Student: A histidine sits among the largely nonpolar side chains of this site on ribosome maturation factor RimM, from Anseongella ginsenosidimutans.

The target's sequence is: MATAGFFIVGYVSKTKGLKGELLLKIEAEHPEKYQQTESVFLEIKGKPVPFFVLSFRPQPGKKTAVVTLEDVDSVEKARELTGVSVLLPLSEKIESKSPPFAELKGFQVTDSAIGPLGPIREIVQYPGHSVAVLTYREREIMFPLNEALIEKIDKQNSELFVNLPEGLLEIYLD

The starting minibinder, 70 residues long, is: SVERDLRMLEKIDELVDRYADNLGIIQFLGIVVGEIKKRNRGFSRRSRIQIAIRRLRRKIFRVIRRLLLR

Predicted starting complex, target first:
Amino acid sequence: MATAGFFIVGYVSKTKGLKGELLLKIEAEHPEKYQQTESVFLEIKGKPVPFFVLSFRPQPGKKTAVVTLEDVDSVEKARELTGVSVLLPLSEKIESKSPPFAELKGFQVTDSAIGPLGPIREIVQYPGHSVAVLTYREREIMFPLNEALIEKIDKQNSELFVNLPEGLLEIYLD
Amino acid sequence: SVERDLRMLEKIDELVDRYADNLGIIQFLGIVVGEIKKRNRGFSRRSRIQIAIRRLRRKIFRVIRRLLLR
Repeated sequence: MATAGFFIVGYVSKTKGLKGELLLKIEAEHPEKYQQTESVFLEIKGKPVPFFVLSFRPQPGKKTAVVTLEDVDSVEKARELTGVSVLLPLSEKIESKSPPFAELKGFQVTDSAIGPLGPIREIVQYPGHSVAVLTYREREIMFPLNEALIEKIDKQNSELFVNLPEGLLEIYLD
Repeated sequence: SVERDLRMLEKIDELVDRYADNLGIIQFLGIVVGEIKKRNRGFSRRSRIQIAIRRLRRKIFRVIRRLLLR
């Protein structure tokens, strides 16, 4: 509808400083690849409102960036934009191929038998195998990630549902 | 601690028997034993922990070979 032909790059998380800088949370892959963008669109009242980008500074290794937009030059103006979605035209979407299951880092894991296990801290690649690492009951737990064990991936809520082999977690628990 | 790692190896051994026909699980168990080996590399070859690690790795390799060559 009003945002047809756009995709969400991220959203305004908070203001930064007194001169209208914005901290964006980037939801798209590889935030550094959007550093050269000349303009963005803010979703205001359901409409894609354009702004020129004066600076775009991604934080290395994080999905955040500090951005300055033309005409957003005070903390008062910036504060009004907190929570607003940042859009780009679909033609500018940058896609990449990631290692298997890399996007699951940080997902909340629930096992069909045991219940909630917590968020994935790290995904480690071994030859032919992806392994998730998380902390459960103060223990570092490793478990395999493959199609046979994954019941469902809910990307919208960052949730991963698995059917771990019976007895697996007991390796790590006293 | 060494005692905890010895208990982990015993539980892994039980899982190797339980999942003896599941290559994916056996290979994952090999990865876990490999991580235990790394954190115990400072012990002599005659220590309880090193003996247990070698015994279980040998068992796992034999199961993997059997499954791959069947």

Tutor: Every structure and effect here is predicted by computation, with no binding measurements behind it. Each round alters the best binder so far, which we call the reference.

Student: The first change is Ile31Met, in the binder's second helix. The isoleucine rests against the target's Tyr126 and His129. What happens?

Tutor: The variant is a poorer predicted binder and cannot be placed reliably on the target, so the start remains the reference. A compact isoleucine may fit against those rings better than a long, flexible methionine.

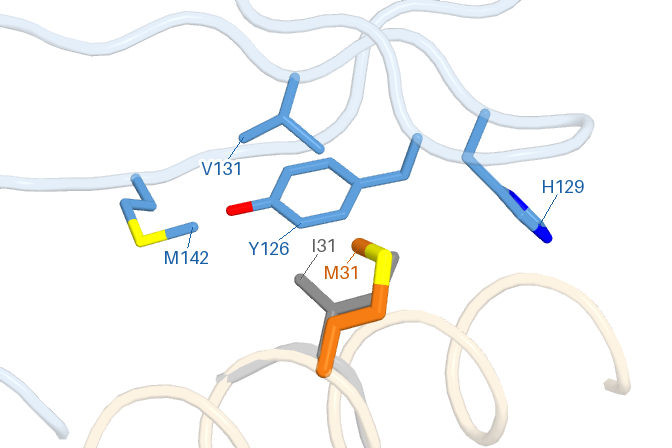
Ile31Met laid onto the earlier pose, with the old side chain gray, the new one orange, and target Tyr126, His129, Val131 and Met142 blue. Here and below, any dashes link polar atoms that lie close in one sampled model; the text counts only contacts that most of the models share.

Student: What about Ile25Leu with Gln27Glu? Ile25 touches target Pro165, while Gln27 lies against target His129 and hydrogen-bonds to it.

Tutor: This is a better predicted binder and becomes the reference. Both new residues keep those contacts. Glutamate might partner the histidine more favorably, but neither change can take the credit alone.

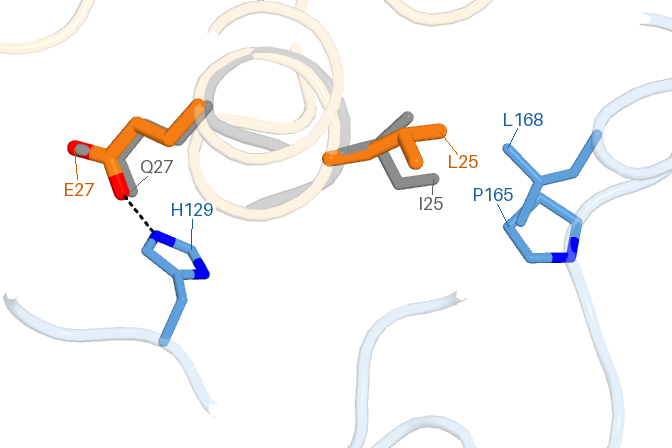
Gln27Glu and Ile25Leu beside target His129, Pro165 and Leu168.

Student: Next come Lys11Trp, Phe28His and Ile31Val. Lys11 touches target Ile171, Phe28 nestles among target Val131, Met142, Phe143, Pro144 and Leu168, and Ile31 meets the same rings as before.

Tutor: They give a far poorer predicted binder, with no dependable placement. Putting polar histidine into that greasy pocket is a plausible cause, though the other changes may contribute.

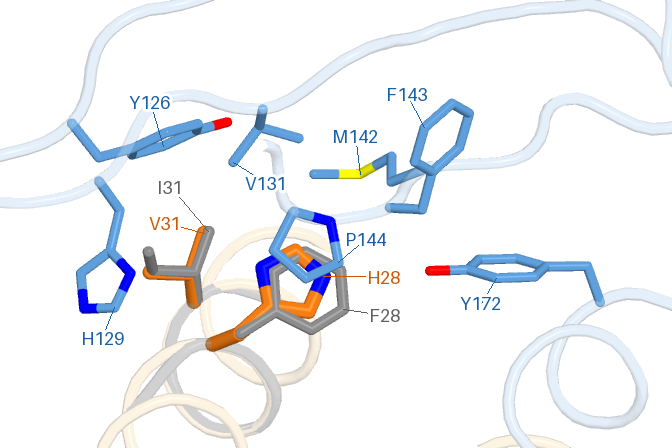
Phe28His and Ile31Val laid onto the earlier pose, near target Tyr126, His129, Met142 and Phe143.

Student: And Gly24Pro, Gln50Gly and Phe61Ala? Gly24 grazes target His129, and the others, in the third helix, have no consistent target contact.

Tutor: The result is a better predicted binder, so all three carry forward. Pro24 still only brushes the histidine, and the others gain no partner. The contacts don't explain the improvement.

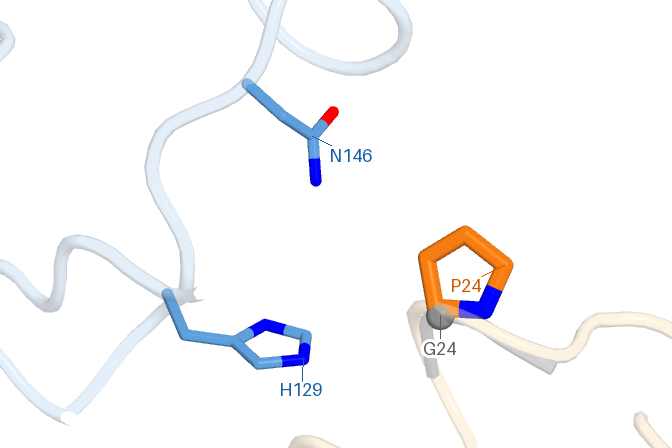
Gly24Pro with target His129 and Asn146.

Student: How do Leu25His, Glu27Asp and Glu35Val fare? Leu25 touches target Pro165 and Glu27 holds target His129. Glu35 hydrogen-bonds to target Tyr126 and leans on target Met142.

Tutor: That design is a far poorer predicted binder and is dropped. His25 still meets the proline, Asp27 keeps its hydrogen bond but loses its packing, and Val35 keeps only the methionine. Binder Leu15 also leaves target Leu168. A polar ring at 25 may suit the proline badly, but no change is isolated.

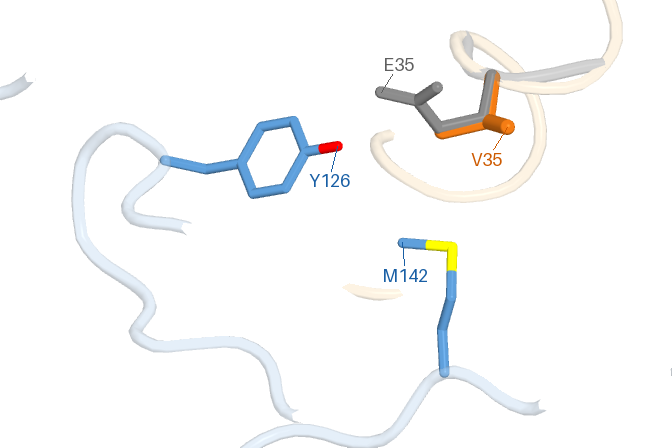
Glu35Val near target Tyr126 and Met142, with the old binder laid onto the new pose.

Student: Consider Met8Arg, Lys11Arg and Ile31Met. In the first helix, Met8 covers target Ile171 and Tyr172, and Lys11 lies along target Glu170 and Ile171. Ile31 has its usual partners.

Tutor: Together they make a far poorer predicted binder, whose position on the target is uncertain. Ile31Met already hurt on its own, and a charge at 8 could add to the damage.

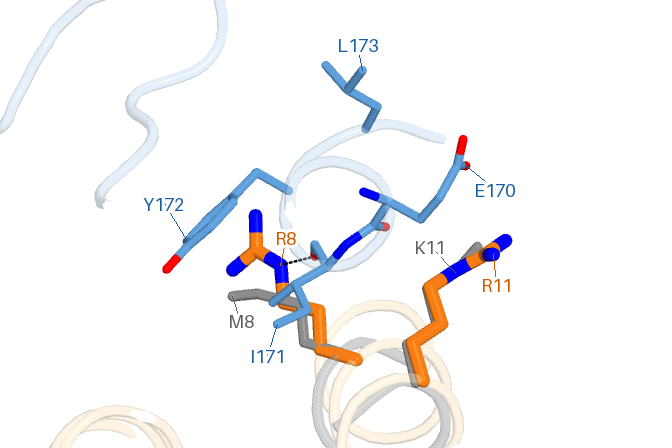
Lys11Arg and Met8Arg with target Glu170, Ile171, Tyr172 and Leu173.

Student: Suppose Lys11Arg comes with Glu35Gly, removing the side chain that reaches target Tyr126 and Met142?

Tutor: Predicted binding is about the same, and the reference stays. Arg11 touches target Ile171 and hydrogen-bonds to the target backbone at Glu170 and Leu173, while Gly35 makes no lasting contact. Either both changes are mild or they offset each other.

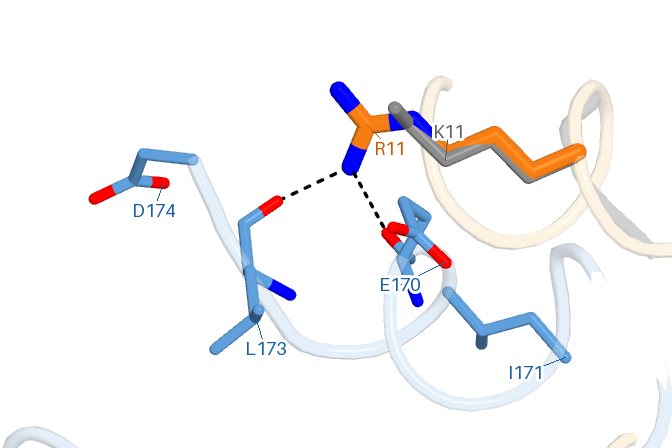
Lys11Arg beside target Glu170, Ile171, Leu173 and Asp174.

Student: What of Tyr19Phe with Phe28Arg? Tyr19, in a binder loop, touches target Pro165 and hydrogen-bonds to the backbone of target Glu166. Phe28 occupies the nonpolar pocket.

Tutor: A far poorer predicted binder results. Neither new residue holds the target, and the binder shifts, gaining third-helix contacts with target Phe52 and Glu70. The pocket probably rejects arginine's charge, although losing the tyrosine hydroxyl may matter too.

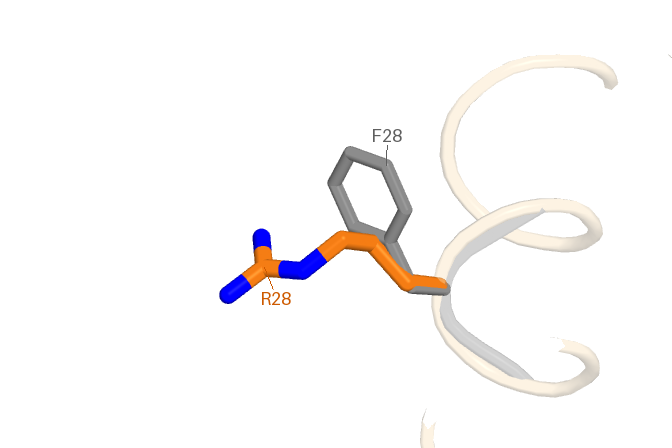
Phe28Arg, with the old binder laid onto the new pose.

Student: What does Met8Arg do alone, replacing the methionine on target Ile171 and Tyr172?

Tutor: It makes a poorer predicted binder. Arg8 touches that isoleucine and hydrogen-bonds to its backbone, but loses the tyrosine and approaches target Arg139. The salt bridge from binder Arg7 to target Asp174 also goes. Charge repulsion and lost nonpolar packing likely outweigh the new bond.

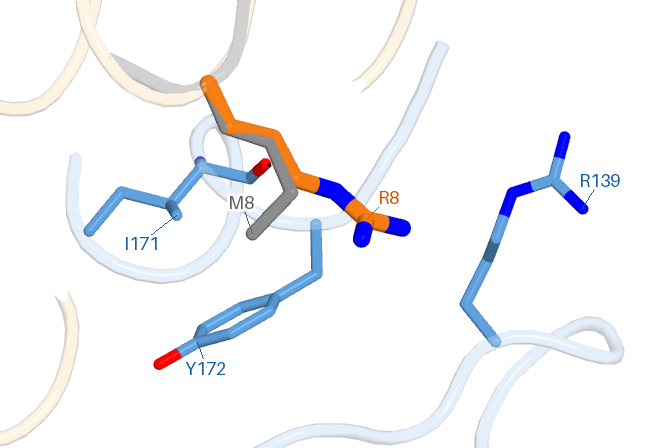
Met8Arg near target Arg139, Ile171 and Tyr172, with the old binder laid onto the new pose.

Student: Another round combines Arg4Tyr, Ile31Val and Val32Asn. Arg4 forms a salt bridge with target Asp174 but presses against the like-charged target Arg139. Ile31 spans target Tyr126 and His129, and Val32 skims target Ile171 and Tyr172.

Tutor: This one is a far poorer predicted binder. Tyr4 and Asn32 both hydrogen-bond to target Tyr172, but Val31 no longer reaches the histidine, and binder Glu27 loses its bond there. A loosened hold on target His129 may be responsible.

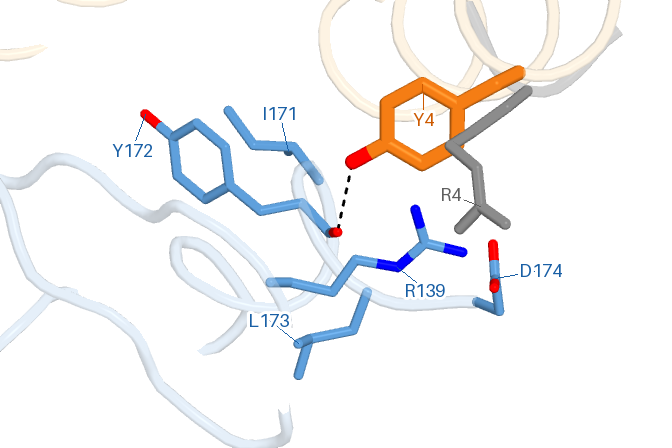
Arg4Tyr among target Arg139, Ile171, Tyr172, Leu173 and Asp174.

Student: And Arg4Tyr, replacing that same arginine, alongside Asp13Ser? Asp13 has no regular partner on the target.

Tutor: Now we have a better predicted binder and a new reference. Tyr4 lies against target Arg139 and Tyr172 and hydrogen-bonds to the latter's backbone, though binder Met8 slips off target Ile171. Relief of repulsion plausibly helps, but Ser13 may contribute. It also suggests the previous round's trouble lay at 31 or 32.

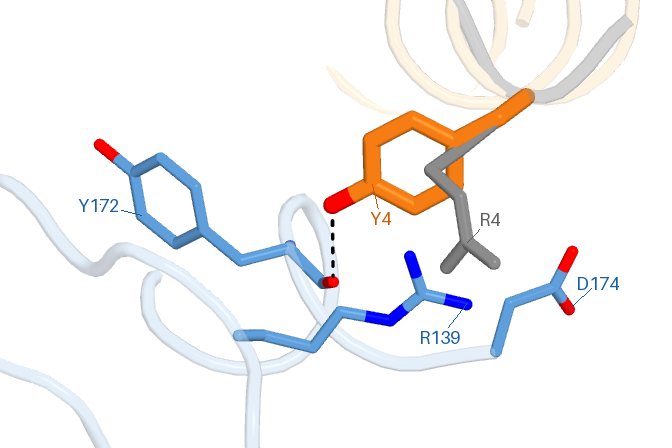
Arg4Tyr near target Arg139, Tyr172 and Asp174, with the old binder laid onto the new pose.

Student: Glu27 both packs against and hydrogen-bonds to target His129. How does Glu27Thr compare?

Tutor: It is a better predicted binder, and the change is kept. Thr27 retains the hydrogen bond, and the binder's backbone at Pro24 and Phe28 now bonds to the histidine too. The small, branched side chain may let the ring settle closer to the helix.

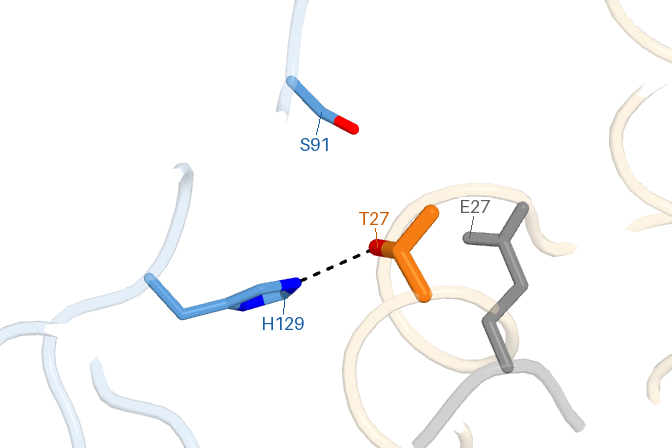
Glu27Thr with target Ser91 and His129.

Student: What about Leu15Pro? The leucine sits on target Gly167, Leu168 and Ile171.

Tutor: Proline yields a far poorer predicted binder. It reaches only the isoleucine, and because it lacks a backbone NH, it probably distorts the first helix as well.

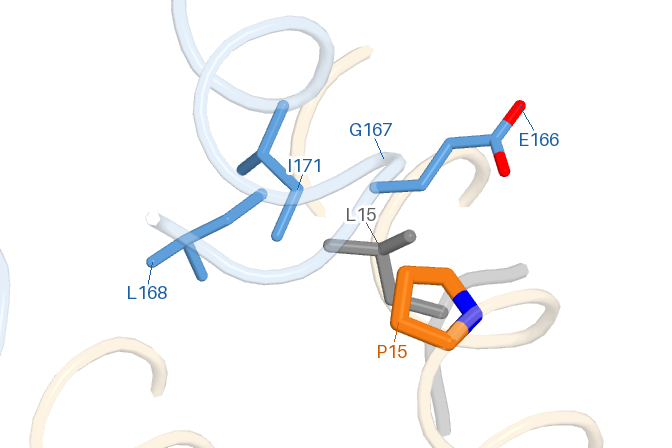
Leu15Pro beside target Glu166, Gly167, Leu168 and Ile171.

Student: Take Lys11Arg, Leu25Asn and Glu35Gln. Lys11 now bonds to the target backbone at Glu170 and Leu173, Leu25 touches target Pro165, and Glu35 meets target Tyr126 and Met142.

Tutor: The combination is a far poorer predicted binder, without a trustworthy docking position. Since Arg11 and the loss of Glu35 were tolerated together earlier, suspicion falls on polar asparagine facing the nonpolar proline.

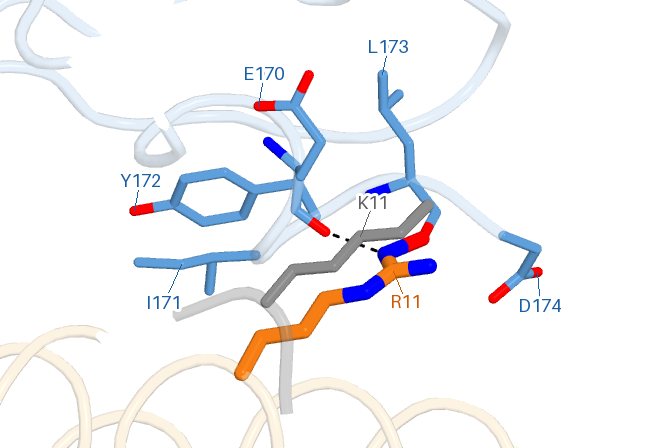
Lys11Arg with target Glu170, Ile171, Tyr172, Leu173 and Asp174.

Student: How about Leu15Phe and Thr27Phe? Leu15 covers target Gly167, Leu168 and Ile171, and Thr27 bonds to target His129.

Tutor: The pair produces a far poorer predicted binder. Phe15 keeps leucine's partners, but Phe27 touches the histidine without a hydrogen bond. Binder Phe28 loses its backbone bond there and its contact with target Leu168. Despite new contacts elsewhere, either ring may crowd the central fit.

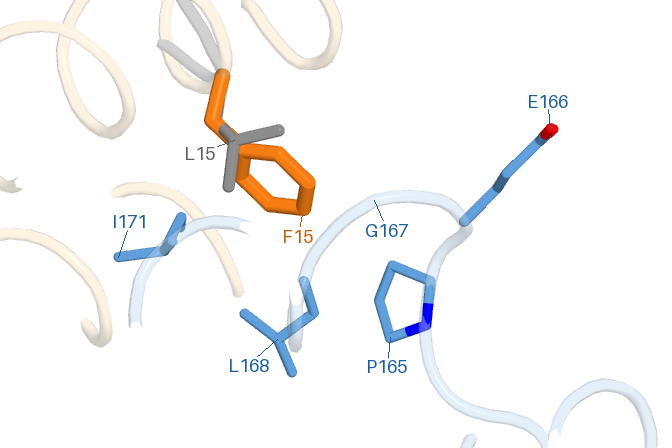
Leu15Phe near target Gly167, Leu168 and Ile171, with the old binder laid onto the new pose.

Student: What happens with Glu35Val and Arg58Asn? Glu35 reaches target Tyr126 and Met142, and Arg58 forms a salt bridge with target Glu70.

Tutor: It is a comparable predicted binder, so neither change is kept. Val35 retains the methionine, Asn58 just brushes target Pro50, and binder Val33 and Lys37 pick up target Phe52. The lost polar bonds seem dispensable, or else the new packing compensates.

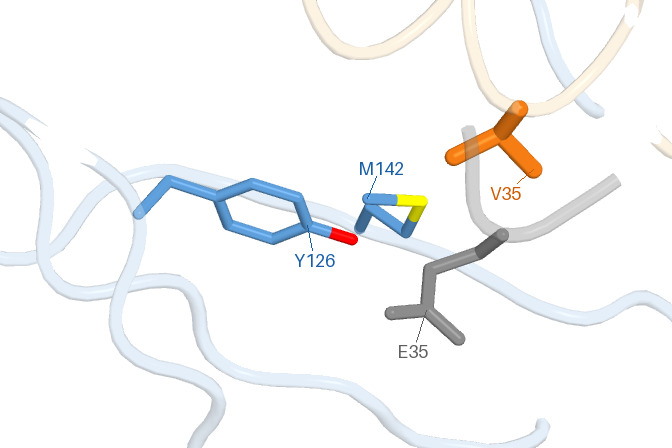
Glu35Val beside target Tyr126 and Met142.

Student: Arg18 lies against target Glu166 in a salt bridge. What follows from Arg18Leu?

Tutor: Predicted binding is essentially unchanged, and the reference stands. Leu18 makes no persistent contact, so the bridge apparently adds little, perhaps because water competes for both charges.

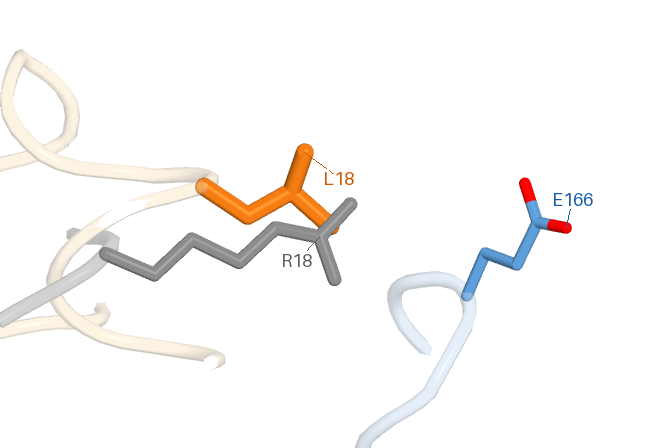
Arg18Leu with target Glu166.

Student: And Val32Ile with Leu69Gln? Val32 lightly touches target Ile171 and Tyr172, while Leu69 rests on target Pro48.

Tutor: The variant is neither a better nor a poorer predicted binder and is set aside. Ile32 gains target Met142 while Gln69 lets go of the proline, so the effects may be small or may cancel.

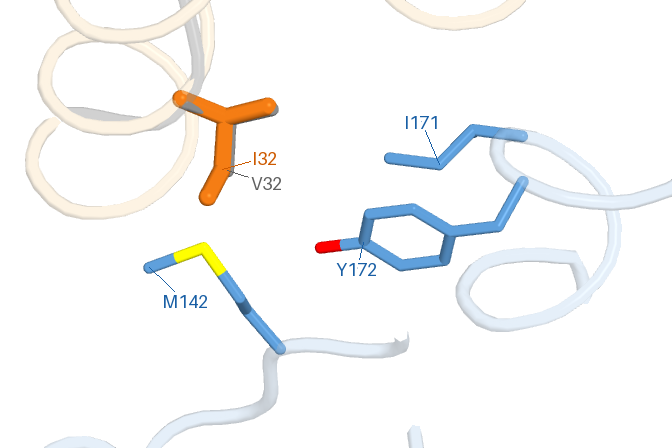
Val32Ile near target Met142, Ile171 and Tyr172.

Student: Where does that leave the design?

Tutor: The best overall is the reference established by Glu27Thr, a far better predicted binder than the start, with a confidently modelled interface. Relative to the start, it carries Arg4Tyr, Asp13Ser, Gly24Pro, Ile25Leu, Gln27Thr, Gln50Gly and Phe61Ala.

Its sequence is: SVEYDLRMLEKISELVDRYADNLPLITFLGIVVGEIKKRNRGFSRRSRIGIAIRRLRRKIARVIRRLLLR

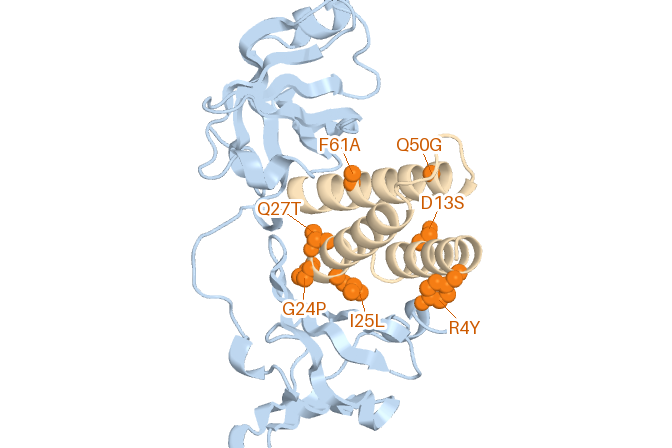
The final complex, with the target pale blue, the binder pale orange, and side chains that differ from the start as orange spheres.

Student: So what does this target want from a binder?

Tutor: The predictions favor a nonpolar core on the binder's second helix: Phe28 in the pocket around target Met142 and Phe143, Ile31 against target Tyr126 and His129, and leucine or isoleucine at 25 on target Pro165. The evidence for 25 and 28 comes only from combined changes. At 27 they favor threonine, which bonds to the histidine while the nearby backbone does too.

Along the first helix, they favor Met8 and Leu15 against the target helix bearing Leu168, Ile171 and Tyr172, and probably an uncharged aromatic at 4 beside target Arg139. The third helix adds contacts around target Phe41, Pro48 and Phe52, while binder positions 18, 35, 58 and 69 appear forgiving.

The predictions argue against positive charge near target Arg139, proline at 15 and methionine at 31. Less certainly, they also disfavor polar residues at 25 or 28, valine at 31, and bulky rings at 15 and 27 together.